Engineer: The target is the PUA domain of probable tRNA pseudouridine synthase B from Picrophilus torridus: YPKVIVKETALKNIAHGSDIYPAGIHAITGSPKKGDVVAVYTEKNELVATGTMMVNADEIYDLKVIDIDNVLI

The starting antibody Fv, with heavy (HC) and light (LC) chains each numbered sequentially, is: VH: QVQLVQSGAEVKKPGSSVKVSCKASGGHNLDYIDHWVRQAPGQGLEYLGYIDSDDGETNYNEKFKGRVTITADKSTSTAYMELSSLRSEDTAVYYCARQLWIEPDFPLLYWGQGTMVTVSS VL: DVVMTQSPLSLPVTLGQPASISCRSSQSLVNSDGDTLLYWFQQRPGQSPRRLIYKVSGRYSGVPDRFSGSGSGTDFTLKISRVEAEDVGVYYCMQSVQKIDTFGQGTKLEIK

Modelled complex:
Amino acid sequence: YPKVIVKETALKNIAHGSDIYPAGIHAITGSPKKGDVVAVYTEKNELVATGTMMVNADEIYDLKVIDIDNVLI
Amino acid sequence: QVQLVQSGAEVKKPGSSVKVSCKASGGHNLDYIDHWVRQAPGQGLEYLGYIDSDDGETNYNEKFKGRVTITADKSTSTAYMELSSLRSEDTAVYYCARQLWIEPDFPLLYWGQGTMVTVSS
Amino acid sequence: DVVMTQSPLSLPVTLGQPASISCRSSQSLVNSDGDTLLYWFQQRPGQSPRRLIYKVSGRYSGVPDRFSGSGSGTDFTLKISRVEAEDVGVYYCMQSVQKIDTFGQGTKLEIK
Repeated sequence: YPKVIVKETALKNIAHGSDIYPAGIHAITGSPKKGDVVAVYTEKNELVATGTMMVNADEIYDLKVIDIDNVLI
Repeated sequence: QVQLVQSGAEVKKPGSSVKVSCKASGGHNLDYIDHWVRQAPGQGLEYLGYIDSDDGETNYNEKFKGRVTITADKSTSTAYMELSSLRSEDTAVYYCARQLWIEPDFPLLYWGQGTMVTVSS
Repeated sequence: DVVMTQSPLSLPVTLGQPASISCRSSQSLVNSDGDTLLYWFQQRPGQSPRRLIYKVSGRYSGVPDRFSGSGSGTDFTLKISRVEAEDVGVYYCMQSVQKIDTFGQGTKLEIK
């Protein structure tokens, strides 16, 4: 799966199943498109969730980026 | 969507300076890398340099040898390019192009409308 | 500096026919992560450049699938399978492996 690395400050919200907005993202790799399943990692490379892209990676602005599917922590 | 709006066209005399602004609509506080590219009439694209809005790192094309300065104001999502000691060959359209810091795969992802700078006596 | 060389510089094409644009770099565009940092941009008459292809072969959102990129190492190609009137403009390759990006000279695509 394409990899989305989140900021440590976003981990509490992700643990509660909250969706991911641009401000919670550290980096996006693999160029995911809307509807793609992505793997959500910490900056320490720890897998913490899976989610679905709500926008194409090249069209990120201020909307929800990832709808969380499965919390693994 | 991100829209980059640049300052208006300028007419300058040789030896003067010009400062072009580039502002993202929406004003969100995401870090960015702001690139500057110019195009002389009928010519191709020429890269000037960039600024990283996170740490202020700049790199400039050596061709401009200290005549170009790029700055950023992250609080307003605005970057500036200043070119000094203007010559007639600096007549060009100046573009900003912006990359989101979080997306290293997409340099020059968004482009401004361009700013025509005319250098004439 | 990495020198980017495009050919042809002028490309007249009959509407509906394929077009092919070559781009060659003076050195490898592969970075330390194994990515090839070669990009294509399109500039329609009177417009700003716009993104077309990322990392050799990736199409940006909204780019028609008649555009395709290929290549490796120092030799790259942009293809248009069936040229349409809206494809008129200048096409640029760009390297982003160095801190200072460099563009090819541009290829002007025209309908003959």

Analyst: All the complexes are computed models, and the binding outcomes are predictions rather than measurements.

Engineer: The first design combines HC E103V and D105Y in CDR-H3. The glutamate grazes target I28, A57, D58 and I60, and the aspartate grazes target T29, G30 and S31. Would it bind better or worse than the start?

Analyst: Better, by prediction, so it becomes the working design. HC V103 rests against target I28, while HC Y105 finds no stable partner. HC L100 gains contact with target Y61 as HC H28 loses it, and HC I102 reaches target P22. Valine may suit the nonpolar isoleucine, and shedding acids may help near target D58, but neither replacement can be credited alone.

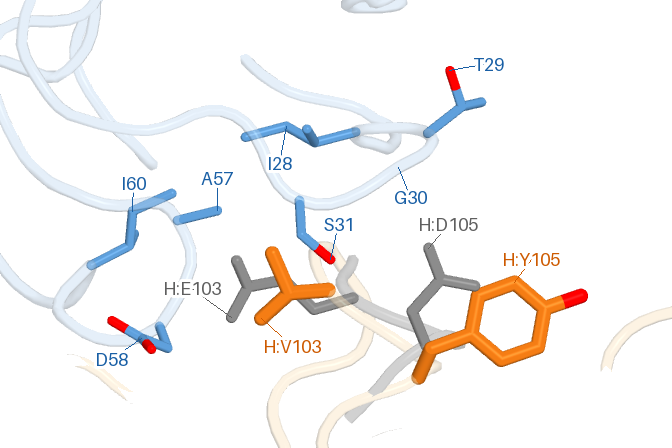
HC E103V and D105Y near target I28, G30 and D58, with old side chains gray, new ones orange and target residues blue. Throughout, dashed lines are the polar contacts of just the one model drawn; the discussion ignores those that don't recur across predictions.

Engineer: Framework residue LC Y54 lies against target S31. Should I expect LC Y54L to leave binding intact, or change it?

Analyst: Expect a change for the worse, so tyrosine stays. The variant cannot be placed reliably on the target. Perhaps leucine cannot reproduce the ring's flat surface or its hydroxyl.

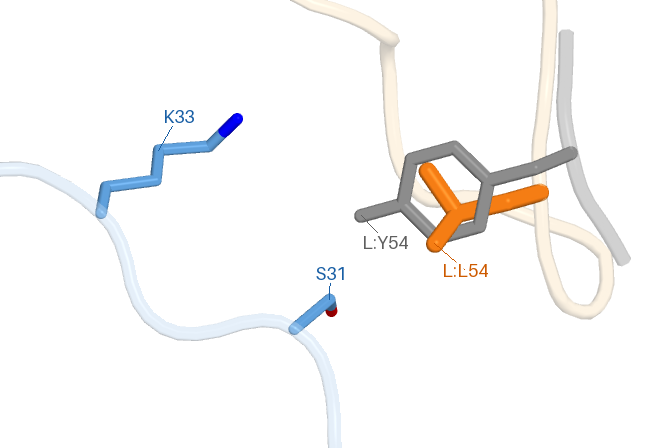
LC Y54L with target S31 and K33.

Engineer: LC S61 in CDR-L2 hydrogen-bonds to target N56 and D58, also bonds to that aspartate through its backbone, and sits against target N56 and E59. How does binding shift, if at all, with LC S61D?

Analyst: Predicted binding shifts sharply downward, and serine is kept. No dependable pose emerges, but a carboxylate beside target D58 and E59 would probably be repelled.

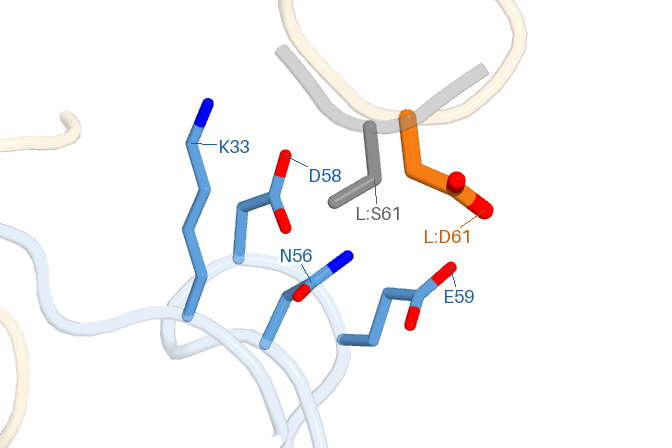
LC S61D with target K33, N56, D58 and E59.

Engineer: Would you expect LC S61R, which puts a positive charge by those same target acids, to destabilise the complex?

Analyst: Yes, the prediction is severe destabilisation, again with an uncertain pose, so serine remains. Since both charges fare badly, its small size and close hydrogen bonds likely matter more than charge pairing.

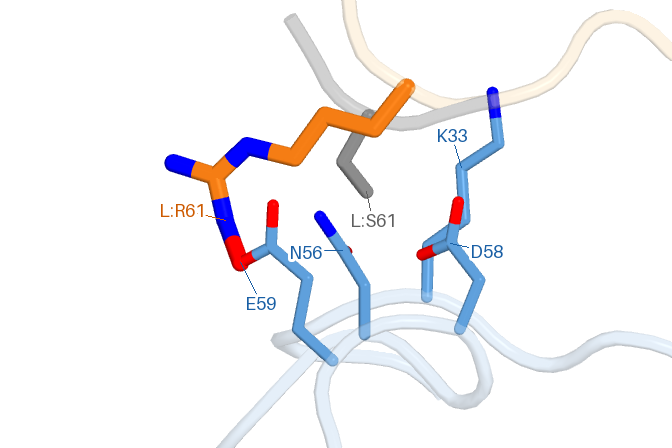
LC S61R with target K33, N56, D58 and E59.

Engineer: HC L30 in CDR-H1 touches target P22. Is binding diminished with HC L30M?

Analyst: No, it is predicted to be enhanced, and the replacement joins the working design. Methionine keeps target P22 and adds target Y61. Its longer, flexible side chain seems able to span both rings.

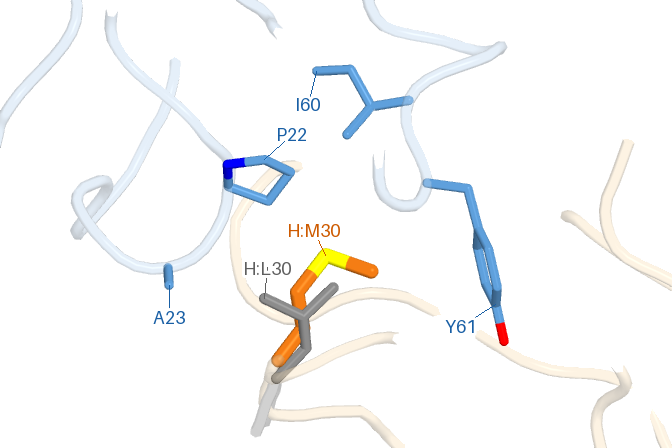
HC L30M with target P22, A23, I60 and Y61.

Engineer: Next come HC H28G and F106I together. The CDR-H1 histidine touches target Y61 in the current model, and the CDR-H3 phenylalanine covers target S31, A57 and D58. Is this better or worse than the working design?

Analyst: Far worse in the prediction, so neither is kept. There is no trustworthy pose to inspect. Glycine may loosen its loop and isoleucine may fit poorly where a flat ring sits, but their effects cannot be separated.

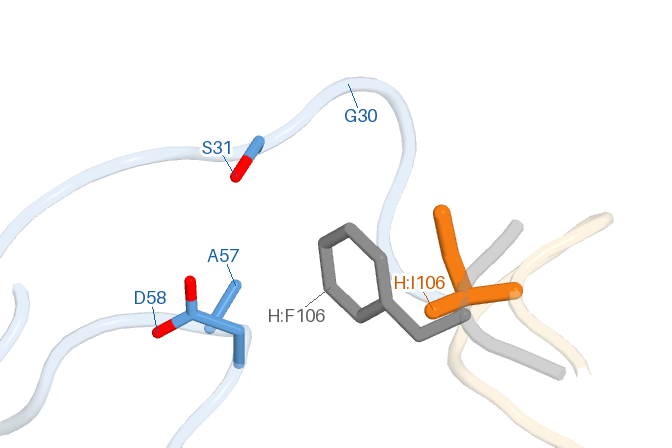
HC F106I, with the variant laid onto the earlier design's pose, beside target G30, S31, A57 and D58.

Engineer: Would HC F106L alone, at that same patch, leave binding intact or change it?

Analyst: It changes predicted binding for the worse, and phenylalanine stays. Leucine still meets target S31 and D58 but loses target A57, suggesting that this patch needs the breadth of the ring as well as its nonpolar character.

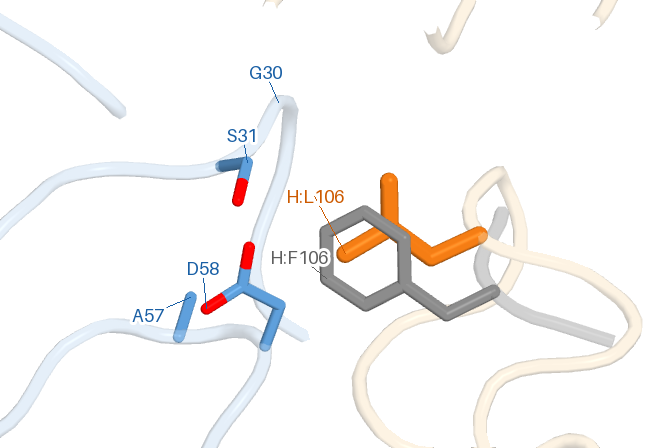
HC F106L with target G30, S31, A57 and D58.

Engineer: HC M30 spans target P22 and Y61, while LC Y60 in CDR-L2 leans on target D58. How does binding shift, if at all, with HC M30F plus LC Y60V?

Analyst: It drops steeply in the prediction, and both are set aside. The binding geometry is unresolved. Phenylalanine could be too rigid for the methionine's space, valine could be too short to replace tyrosine, or both.

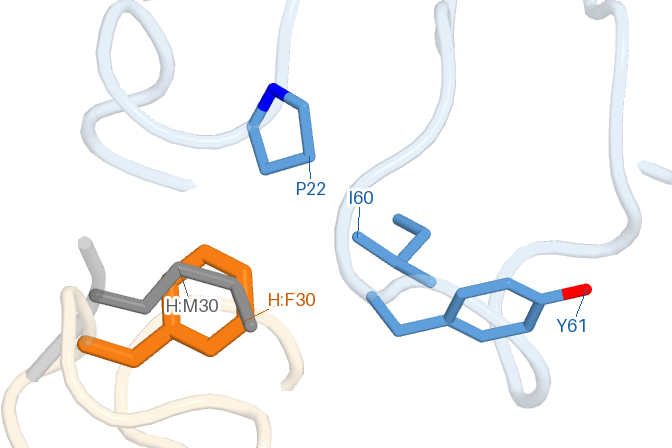
HC M30F with target P22, I60 and Y61.

Engineer: LC G58 in CDR-L2 has no lasting contact with the target. Would you expect LC G58N to destabilise the complex?

Analyst: No, the modelled complex is stabilised, so the working design takes it. The asparagine makes no lasting contact either. Elsewhere, HC Y105 now hydrogen-bonds to the backbone of target I28 and G30 and nestles against the latter, while HC F106 loses target S31. The effect may be indirect, through loop positioning; direct contacts do not explain it.

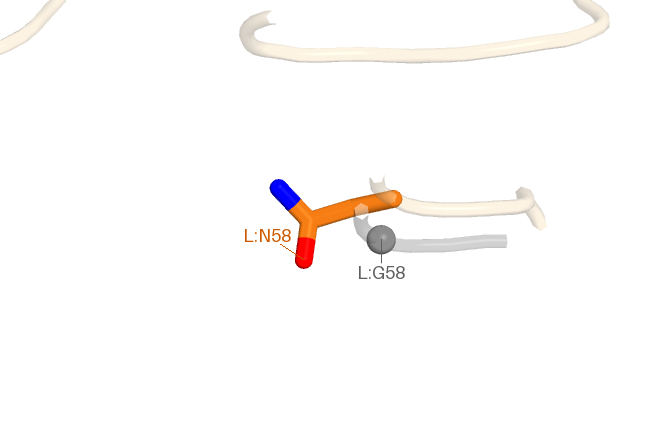
LC G58N, with no target residue close enough to draw.

Engineer: The backbone of HC G26 in CDR-H1 hydrogen-bonds to target Y61. HC Y110 in CDR-H3 touches that residue too and bonds to the backbone of target I60. Is binding diminished with HC G26V plus Y110K?

Analyst: Yes, predicted binding is greatly diminished, and neither carries forward. Neither new residue holds onto the target. HC R98 and L100 also lose target Y61, and HC I102 loses target P22, although HC V103 gains target A57. The network around target Y61 appears to unravel, through either replacement or both.

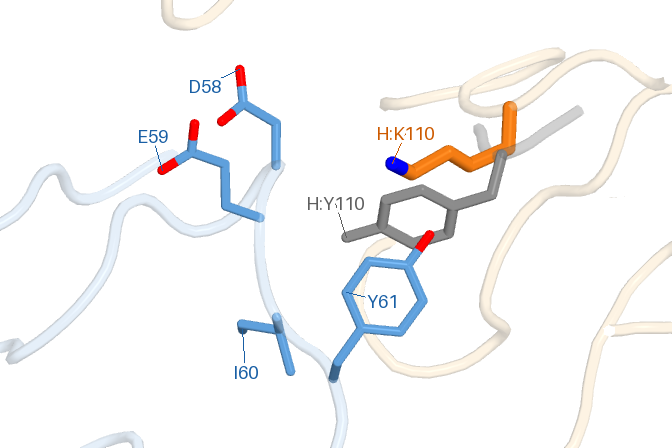
HC Y110K with target D58, E59, I60 and Y61.

Engineer: HC G27 in CDR-H1 only brushes target Y61, and HC V103 rests on target I28. Would HC G27Y with V103N bind better or worse than the working design?

Analyst: Much worse, the prediction says, so both are dropped. HC N103 hydrogen-bonds to the backbone of target A57, and HC G26, Y27 and H28 bond to target D62. However, HC G26, M30 and R98 all lose target Y61. The new polar bonds probably fail to repay the lost contacts at target I28 and Y61, though each replacement's share is unknown.

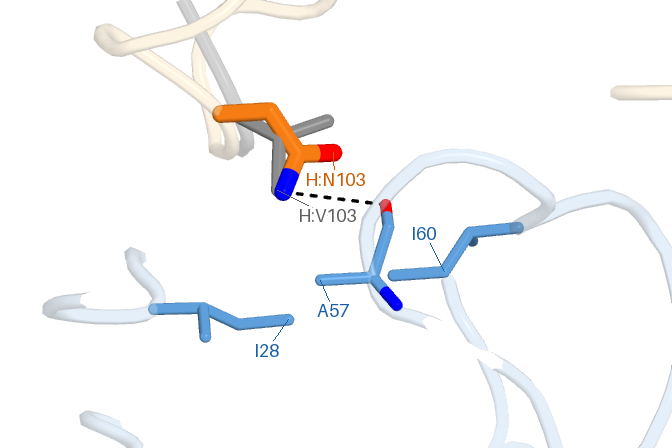
HC V103N with target I28, A57 and I60.

Engineer: HC L109 in CDR-H3 presses against target D58. Should I expect HC L109K to leave binding intact, or change it?

Analyst: Expect a large change for the worse, so leucine stays. No convincing pose is available. Although lysine could in principle pair with aspartate, this spot may need nonpolar packing, and burying a charge is costly.

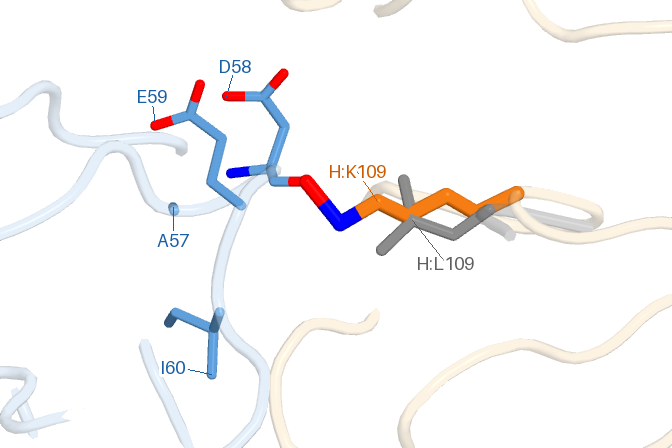
HC L109K with target A57, D58, E59 and I60.

Engineer: HC W101 in CDR-H3 has no persistent target contact in the working design. How does binding shift, if at all, with HC W101A?

Analyst: Predicted binding shifts upward, and alanine enters the working design. It just skims target H26, while HC Y110 loses target Y61 and LC R51 loses a hydrogen bond to the backbone of target D58. These contacts do not explain the gain; removing unused bulk may let the loop settle.

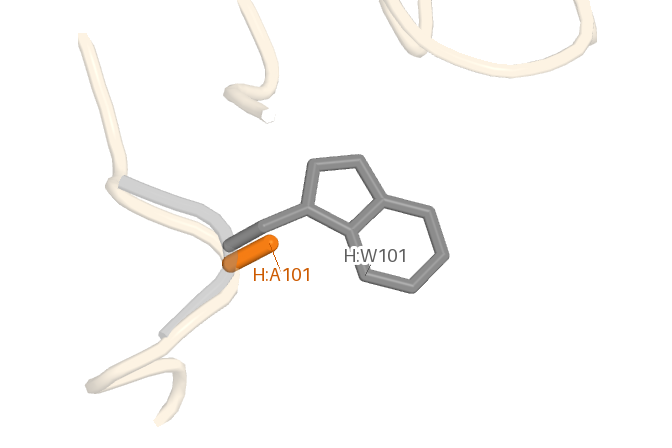
HC W101A, with no target residue near enough to show.

Engineer: HC G27 now has no regular target partner. Would you expect HC G27K to destabilise the complex?

Analyst: No, computed stability stays about the same, and the working design keeps glycine. Lysine grazes target D62. HC H28 regains target Y61 and LC R51 its bond to target D58, while LC Y54 loses target S31. The lysine is probably too peripheral to add much.

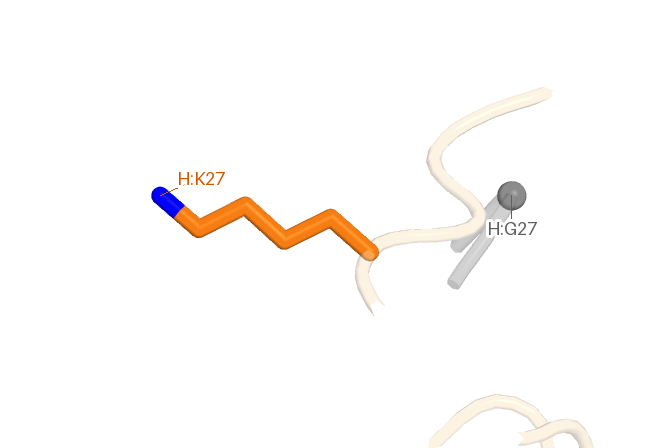
HC G27K, with the old binder laid onto the new pose and no target residue close enough to draw.

Engineer: LC Y60 still lies against target D58. Is binding diminished with LC Y60R?

Analyst: Yes, heavily so in the prediction, and tyrosine is retained. Arginine hardly reaches target D58, though LC S61 adds packing against target N56. The ring likely supplies a fitted surface that a flexible, charged chain cannot.

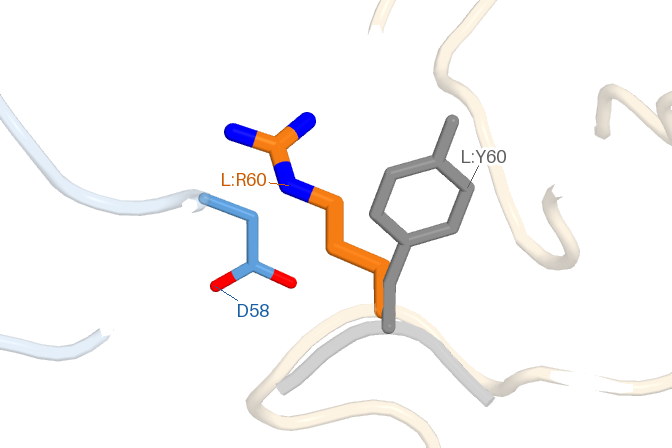
LC Y60R with target D58.

Engineer: HC L100 in CDR-H3 contacts target I60. Would HC L100W, together with LC Y60H at the tyrosine beside target D58, bind better or worse than the working design?

Analyst: Far worse, by prediction, so neither is adopted. Tryptophan hydrogen-bonds to the backbone of target I60, histidine to target D58, and the HC G27 backbone to target D62. Trading packing for hydrogen bonds again looks unfavorable, but either replacement could be responsible.

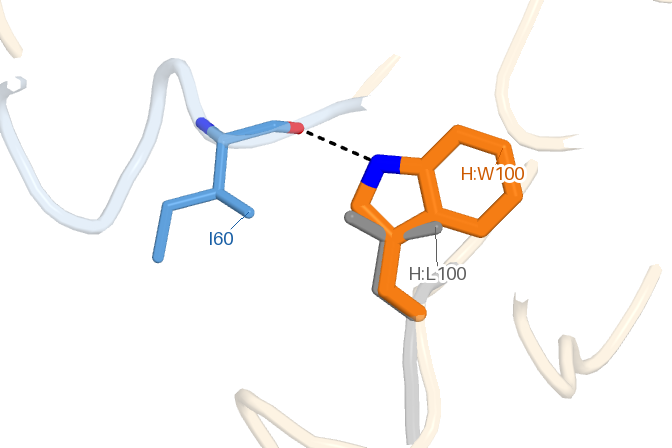
HC L100W with target I60.

Engineer: Which design ranks best overall?

Analyst: The one carrying HC L30M, W101A, E103V and D105Y with LC G58N. It is predicted to bind far better than the start, with a confidently modelled interface. Its sequence is: VH: QVQLVQSGAEVKKPGSSVKVSCKASGGHNMDYIDHWVRQAPGQGLEYLGYIDSDDGETNYNEKFKGRVTITADKSTSTAYMELSSLRSEDTAVYYCARQLAIVPYFPLLYWGQGTMVTVSS VL: DVVMTQSPLSLPVTLGQPASISCRSSQSLVNSDGDTLLYWFQQRPGQSPRRLIYKVSNRYSGVPDRFSGSGSGTDFTLKISRVEAEDVGVYYCMQSVQKIDTFGQGTKLEIK

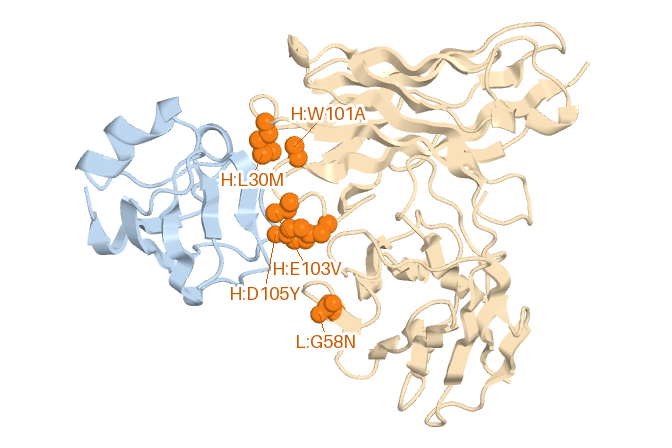
The whole final complex, with the target pale blue, the binder pale orange and side chains that differ from the start as orange spheres.

Engineer: What does this target want from a binder?

Analyst: The predictions favor a largely nonpolar CDR-H3 that also bonds to the target's backbone. HC I102 contacts target P22, I25, H26 and I60 and pairs backbones with target I28. Aliphatic HC L100 and V103 cover target I60 and I28, respectively. Tyrosines supply further backbone bonds, HC Y105 to target I28 and G30, and HC Y110 to target I60. Nearby, flexible HC M30 bridges target P22 and Y61, with HC V2 also against that tyrosine.

Around target D58, they favor aromatic rings at HC F106 and LC Y60, leucine at HC L109 and a small hydrogen-bonding side chain at LC S61. Tyrosine suits LC Y54 beside target S31. Alanine at HC 101 and asparagine at LC 58 are preferred despite little direct contact.

They disfavor charged replacements around target D58, even positive ones, swapping contacting rings for aliphatic side chains, and giving up close packing for extra hydrogen bonds.